A minibinder against a phospholipase/carboxylesterase from Atopomonas hussainii

The starting design is a 73-residue minibinder set against a phospholipase/carboxylesterase from Atopomonas hussainii, or possibly one domain of it. All structures and binding outcomes here are computed predictions, and none comes from an assay.

Target sequence: MAGFSQGGAVALHCAYRILQQPLAGVIGLSTYLLNSGEPANATNLAQTPLLYLHGQRDDVVPFRLGQHACAALSELGVSLTAYQHAGYHEVPASCLELIQTWLSERLP

Starting design: SFERALLRLARRRLPGAYTPGGVVITIREFLDVYRDVYRERPGEVSPAALSRRNIARAFALVLRFLIEDDLRQ

Here is the predicted structure of the unmutated complex.
Amino acid sequence: MAGFSQGGAVALHCAYRILQQPLAGVIGLSTYLLNSGEPANATNLAQTPLLYLHGQRDDVVPFRLGQHACAALSELGVSLTAYQHAGYHEVPASCLELIQTWLSERLP
Amino acid sequence: SFERALLRLARRRLPGAYTPGGVVITIREFLDVYRDVYRERPGEVSPAALSRRNIARAFALVLRFLIEDDLRQ
Repeated sequence: MAGFSQGGAVALHCAYRILQQPLAGVIGLSTYLLNSGEPANATNLAQTPLLYLHGQRDDVVPFRLGQHACAALSELGVSLTAYQHAGYHEVPASCLELIQTWLSERLP
Repeated sequence: SFERALLRLARRRLPGAYTPGGVVITIREFLDVYRDVYRERPGEVSPAALSRRNIARAFALVLRFLIEDDLRQ
């Protein structure tokens, strides 16, 4: 599952709090964590790796919100790979190879 | 080209990927589109196009394309 901006917040929420079984991976792009009363699923936290990308100059979703999300998920035991770029609220073409490489290692 | 056909079909077939203020797609939704484009172009792509590497590359391209399309709204 991959999500950008608010779609990323939905993807993270779904992957770690809603789904009954782990995914092969989740990709969070320029995103944040939703505040929810729902507990995180321990199996999904342990078995769903995260790729996180965010622009340092993001003027829509401040970079610090994504850093907070990564810190929180890492503390809960998520295996995550975080990457930051110098851009804004976007996914630069230079990030495509990173996404491709990360995903190809995790496809069935 | 296969990639251009993939991007055009993805834009038409993945309207549920667009959420308020963002994009979300699953590998299953993507693969449905990918298989349809593959079937419509017999002889143009080898079975190697179904490798993990080529699927991952195509997914990354479609993901970025949908995000850029959303940002233009």

The binder pairs a short strand with the target's N-terminal strand. Its Val23 and Ile25 form backbone hydrogen bonds with target Phe4 and Ala2, and its Gly21, in the preceding loop, bonds to target Ser5 and Gln6. The binder's third helix, from Arg52 to Leu71, lies along the target's C-terminal helix and across a hydrophobic strand surface formed by target Ala2, Phe4 and Leu29. Each variant edits the parent, meaning the best binder so far, and is compared with it.

1. Leu61Thr changes a third-helix residue that only grazes target Leu96. The edit is predicted to be neutral, and the parent stays. Threonine makes the same marginal contact, suggesting that the leucine contributes little to the interface.

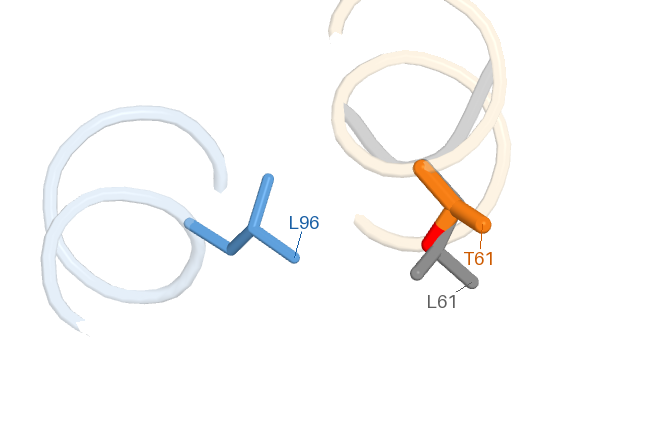
Leu61Thr beside target Leu96, with the old side chain gray, the new one orange and target residues blue. Only one of the repeated predictions is pictured each time, with dashes for its possible hydrogen bonds; a bond that most other predictions lack is treated as absent in the text.

2. Ile67Ala shortens a side chain that rests on target Phe4. Predicted affinity falls. Alanine still reaches the ring, but a lone methyl group probably buries less of it than isoleucine does.

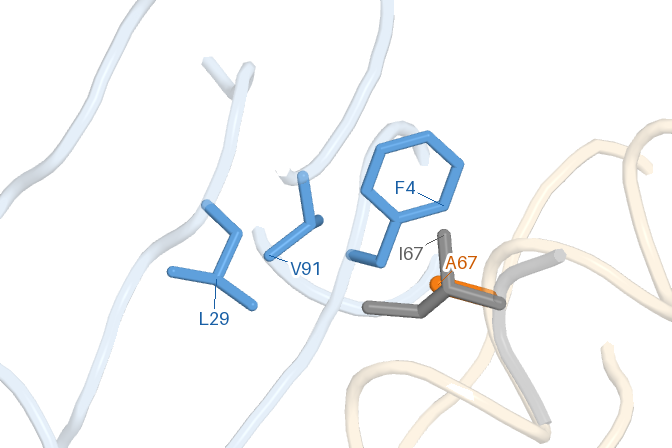
Ile67Ala with target Phe4, Leu29 and Val91.

3. Gly21Ala adds a methyl group to the loop residue whose backbone bonds to target Ser5 and Gln6. The variant comes out behind in the prediction. Alanine leans on Gln6 and bonds to target Gly7 instead. The original pairing may need the close approach or backbone freedom that glycine allows.

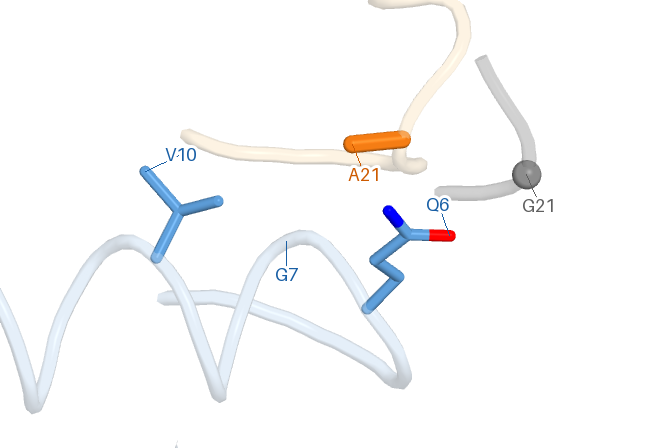
Gly21Ala near target Gln6, Gly7 and Val10, with the parent laid onto the new pose.

4. Arg53Leu and Leu61Ile alter two peripheral third-helix residues, the arginine brushing target Gln100 and Ser104, the leucine target Leu96. Together they are predicted to be strongly deleterious. The variant cannot be placed reliably on the target, and the faint original contacts do not explain so large a loss.

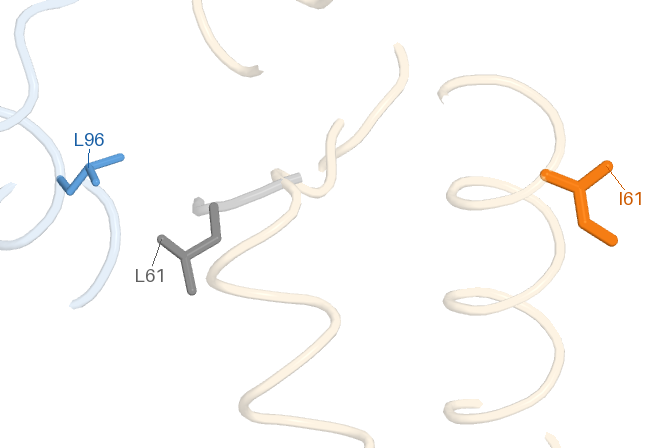
Leu61Ile beside target Leu96, with the variant laid onto the parent's pose.

5. Ile27Ala trims a second-helix residue lying against target Leu107, while Leu71Trp enlarges a third-helix residue lying against target Phe4. Predicted affinity falls sharply. Tryptophan meets target His89 instead of Phe4, alanine scarcely reaches Leu107, and binder Arg52 loses its packing there too. Hydrophobic cover seems to thin at both ends of the interface, though the edits' shares are unknown.

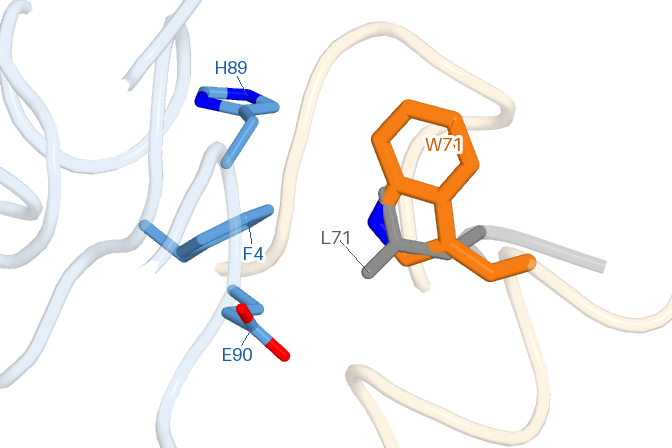
Leu71Trp with target Phe4, His89 and Glu90.

6. Thr19Ile changes a loop residue that skims target Gln6 and Gly7, and Ile27Thr changes the second-helix contact with target Leu107. The variant comes out level in the prediction and is not adopted. Ile19 settles against Gln6 and Gly7, whereas Thr27 only brushes target Met1 and Leu107. A gain may offset a loss, or both edits may matter little.

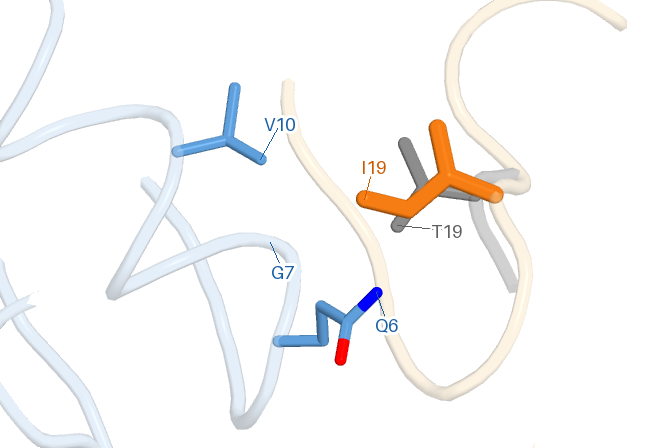
Thr19Ile with target Gln6, Gly7 and Val10.

7. Arg52Val replaces an arginine that lies on target Leu107 and bonds to the backbone of Leu107 and Pro108. Phe59Tyr accompanies it, adding a hydroxyl to the ring covering target Ala2 and Leu103. The pair is expected to hurt badly. Valine touches target Ser104 and Leu107 without those bonds, and binder Ile55 loses its hold on Leu107. Tyrosine keeps the ring's contacts and bonds to the Ala2 backbone. The cost could come from releasing the target's C-terminus, burying a polar group, or both.

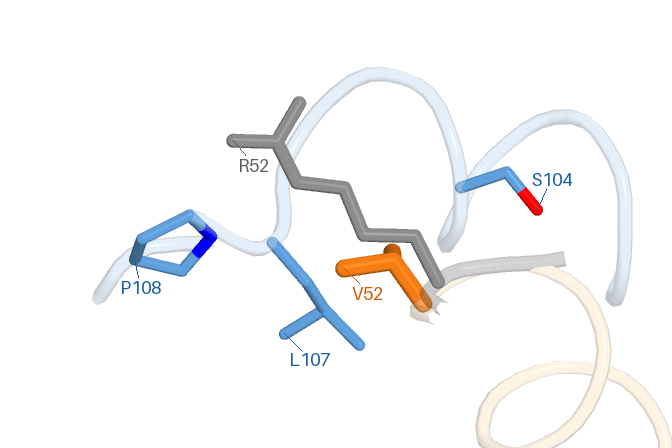
Arg52Val with target Ser104, Leu107 and Pro108.

8. Arg64Met replaces a third-helix arginine that bonds to the backbone of target Val91 and lies along Pro92, Ala93 and Leu96. Predicted affinity holds steady, and the parent is retained. Methionine contacts Val91, Ala93 and Leu96, and binder Leu61 closes on Leu96. Nonpolar contact from a long, flexible chain apparently makes up for the hydrogen bond.

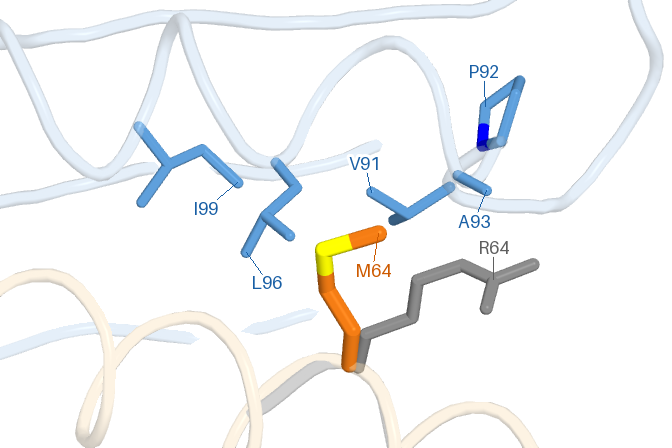
Arg64Met with target Val91, Pro92, Ala93 and Leu96.

9. Ala60Phe puts a ring where a methyl group meets target Ile99, and Arg64Leu shortens the side chain spanning target Val91, Pro92, Ala93 and Leu96. This variant comes out far behind in the prediction. Phenylalanine reaches target Val91, Cys95, Leu96 and Ile99, while leucine touches only Val91 and Ala93. Elsewhere, binder Arg52 loses its bond to target Leu107, and binder Leu63 leaves target Ala2. The ring may wedge the helix out of position, although the leucine could also be responsible.

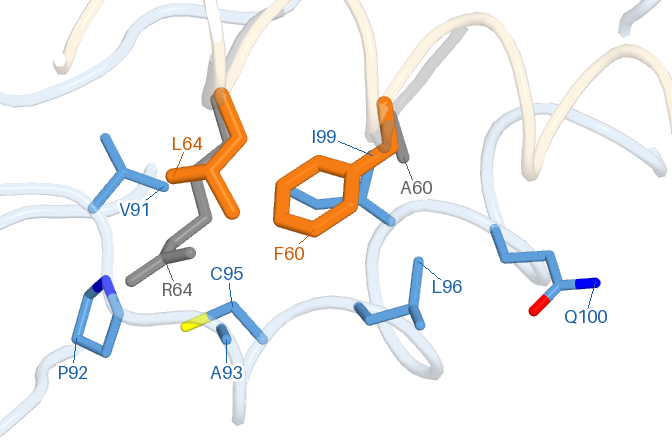
Ala60Phe and Arg64Leu with target Val91, Ala93, Cys95, Leu96 and Ile99.

10. Pro20Gln alters a loop residue at the edge of target Gln6, and Ile67Met alters a contact with target Phe4. A large fall in predicted affinity follows. Glutamine stays peripheral and methionine touches both Phe4 and target Val91, but binder Gly21 loses its bond to Gln6 and binder Arg64 parts from target Pro92. Proline may hold the loop in shape for pairing, though this variant does not isolate its role.

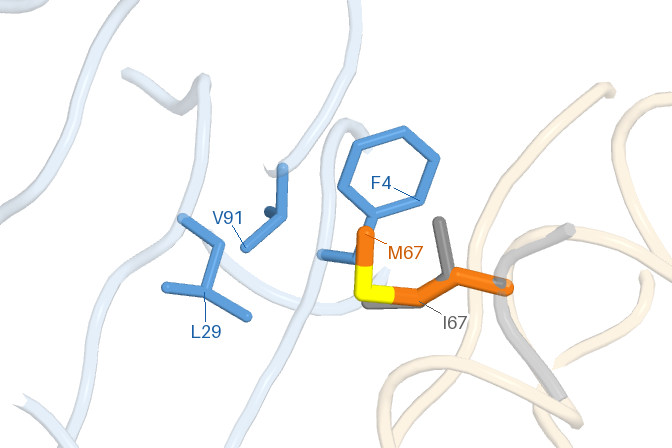
Ile67Met with target Phe4, Leu29 and Val91.

11. Thr26Met changes a loop residue resting on target Met1, and Ala60Ser adds a hydroxyl beside target Ile99. The combination is predicted to be neutral and is not kept. Methionine stays on Met1, while serine touches target Leu96 and bonds to the backbone of Gln100. Position 60 seems to accept some polarity in a small side chain.

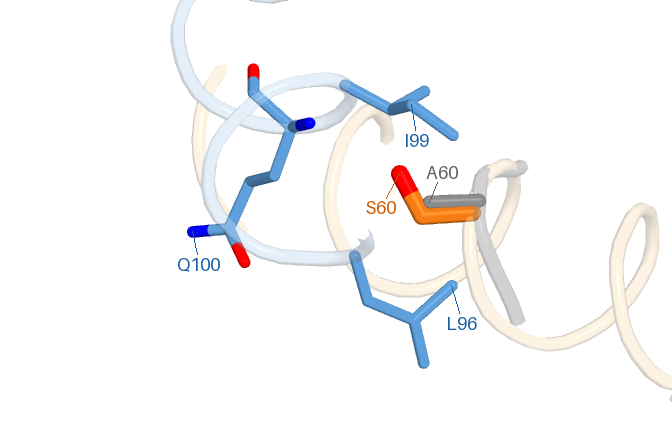
Ala60Ser with target Leu96, Ile99 and Gln100.

12. Val23Leu edits the strand residue paired with target Phe4, and Ala56Ser edits a helix residue nestled among target Gln100, Leu103 and Ser104. The pair is expected neither to help nor to hurt, so the parent stands. Leucine preserves the strand pairing, which runs through the backbone. Serine keeps alanine's contacts and bonds to the Ser104 backbone, while binder Gly21 loses its bond to target Ser5. Both replacements appear conservative enough to fit.

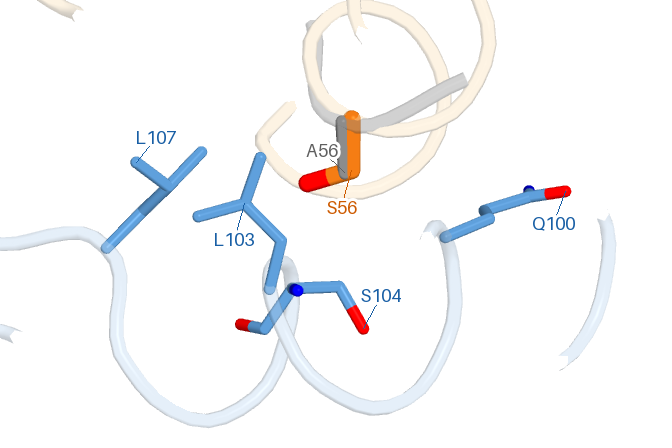
Ala56Ser with target Gln100, Leu103, Ser104 and Leu107.

13. Ile25Glu places an acid on the strand residue whose backbone pairs with target Ala2. Predicted affinity falls steeply, and no dependable binding arrangement emerges. Glutamate could in principle make the same backbone bonds, but it favors strands less than isoleucine does and is costly to bury. Either property could undermine the pairing or the binder's fold.

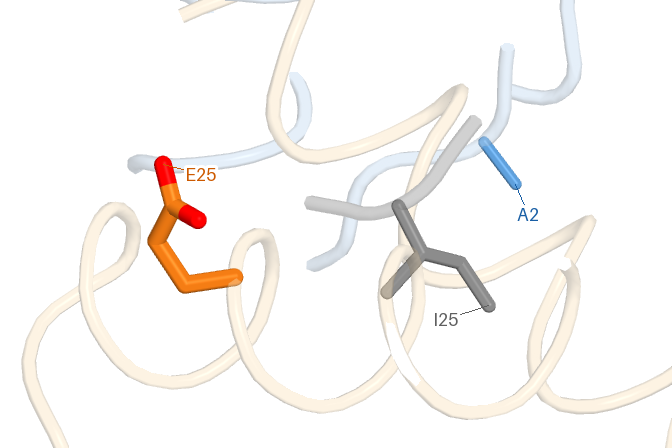
Ile25Glu beside target Ala2, with the variant laid onto the parent's pose.

14. Phe59Arg and Leu63Ile change helix residues that share target Ala2, the first also touching target Leu103 and the second target Leu29. The edits are predicted to be highly deleterious. The binder's position becomes uncertain. A charge in this hydrophobic patch is a plausible cause, but isoleucine's branching near the backbone may also disturb the helix.

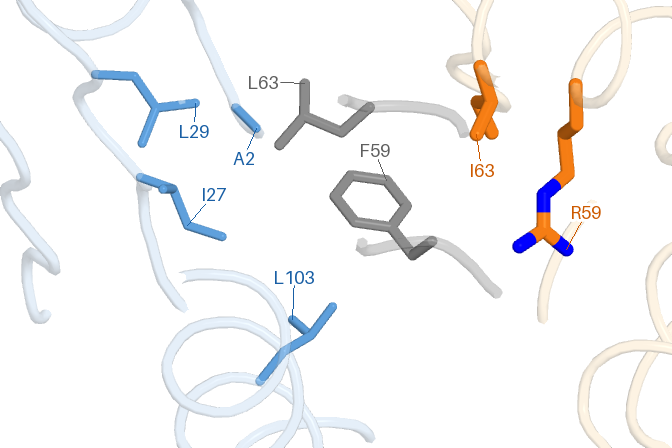
Phe59Arg and Leu63Ile with target Ala2, Ile27, Leu29 and Leu103, the variant laid onto the parent's pose.

15. Ala56Glu and Ala60Ser replace two alanines facing the target's helix, one at Gln100, Leu103 and Ser104, the other at Ile99. In the prediction, the variant lands far behind the parent, with no trustworthy placement. Since Ala60Ser is tolerated in variant 11, suspicion falls on glutamate, probably too large and too charged for a site that accepts alanine or serine.

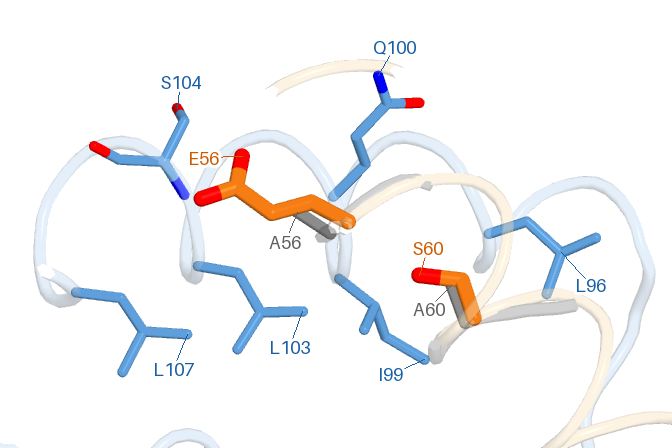
Ala56Glu and Ala60Ser with target Ile99, Gln100, Leu103 and Ser104.

16. Arg53Ser shortens a helix residue in glancing contact with target Gln100 and Ser104. Predicted affinity is essentially unchanged, and the parent remains. Serine bonds to Gln100 through both backbone and side chain. Such peripheral bonds may earn little because water is an equally good partner.

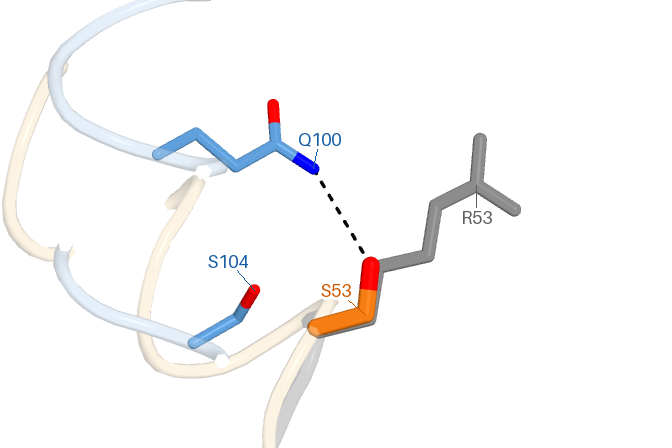
Arg53Ser with target Gln100 and Ser104.

17. Thr19Ile, now alone, replaces the loop threonine that hardly reaches target Gln6 and Gly7. Predicted affinity rises, and this variant becomes the parent. Isoleucine lies against both residues, probably extending the buried surface beside the paired strands. The result suggests that Ile27Thr cancels this benefit in variant 6 by loosening the contact with target Leu107.

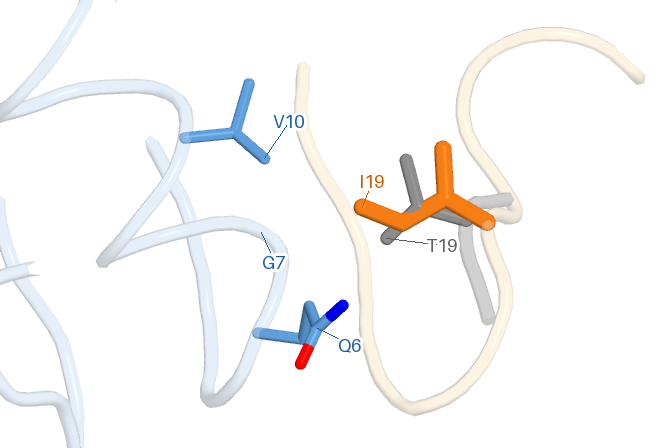
Thr19Ile alone, with target Gln6, Gly7 and Val10.

18. Arg57Tyr changes a third-helix residue lying on target Gln100, and Asp70Ser changes one with no consistent target contact. The pair is predicted to be beneficial, and both edits join Ile19 in the new parent. Tyrosine spans target Leu96 and Gln100, while serine makes no steady contact. Aromatic cover of Leu96 is a likely reason, but an indirect effect of Asp70Ser cannot be excluded. Binder Arg53 also gains a backbone bond to Gln100, which explains little because it appears in neutral and deleterious variants too.

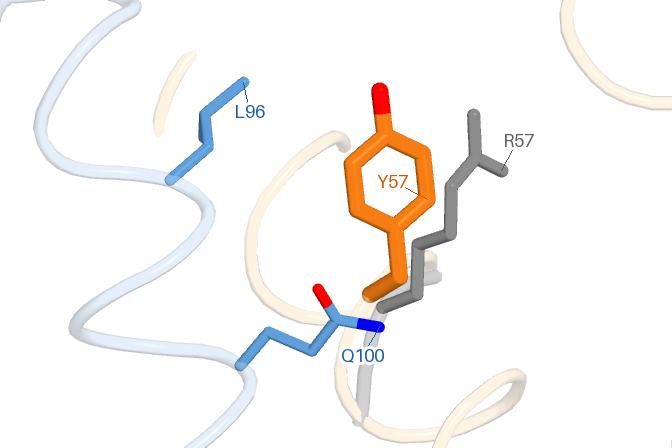
Arg57Tyr with target Leu96 and Gln100.

The best design overall is variant 18, carrying Thr19Ile, Arg57Tyr and Asp70Ser. It comes out far ahead of the starting design in the prediction, and its interface is modelled with confidence.

Final design: SFERALLRLARRRLPGAYIPGGVVITIREFLDVYRDVYRERPGEVSPAALSRRNIAYAFALVLRFLIEDSLRQ

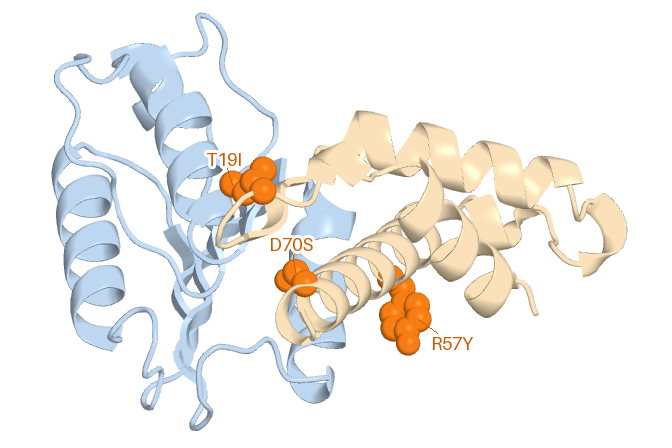
The whole final complex, with the target pale blue, the binder pale orange and the side chains changed by Thr19Ile, Arg57Tyr and Asp70Ser as orange spheres.

Against this target, the predictions favor a binder that combines strand pairing with a closely seated helix. On the strand side, they favor glycine at binder position 21, hydrophobic residues at 23 and 25, and isoleucine at 19 against target Gln6 and Gly7. Keeping binder Pro20 is prudent, though its role is seen only in a paired edit.

Along the binder's third helix, the predictions favor small residues, alanine or serine, at 56 and 60, and substantial hydrophobic ones at 59, 63, 67 and 71 over target Ala2, Phe4, Leu29 and Leu103. Binder Ile27, Arg52 and Ile55 hold target Leu107, position 64 accepts a long chain such as arginine or methionine, and tyrosine at 57 is favored in company with serine at 70.

The predictions argue against acid at binder position 25 and alanine at 21 or 67. Less certainly, because the edits come in pairs, they also disfavor charge at 56 or 59, bulky rings at 60 or 71, and shorter side chains at 27 or 52. New contacts appear most useful when they extend the interface and leave its existing fit intact.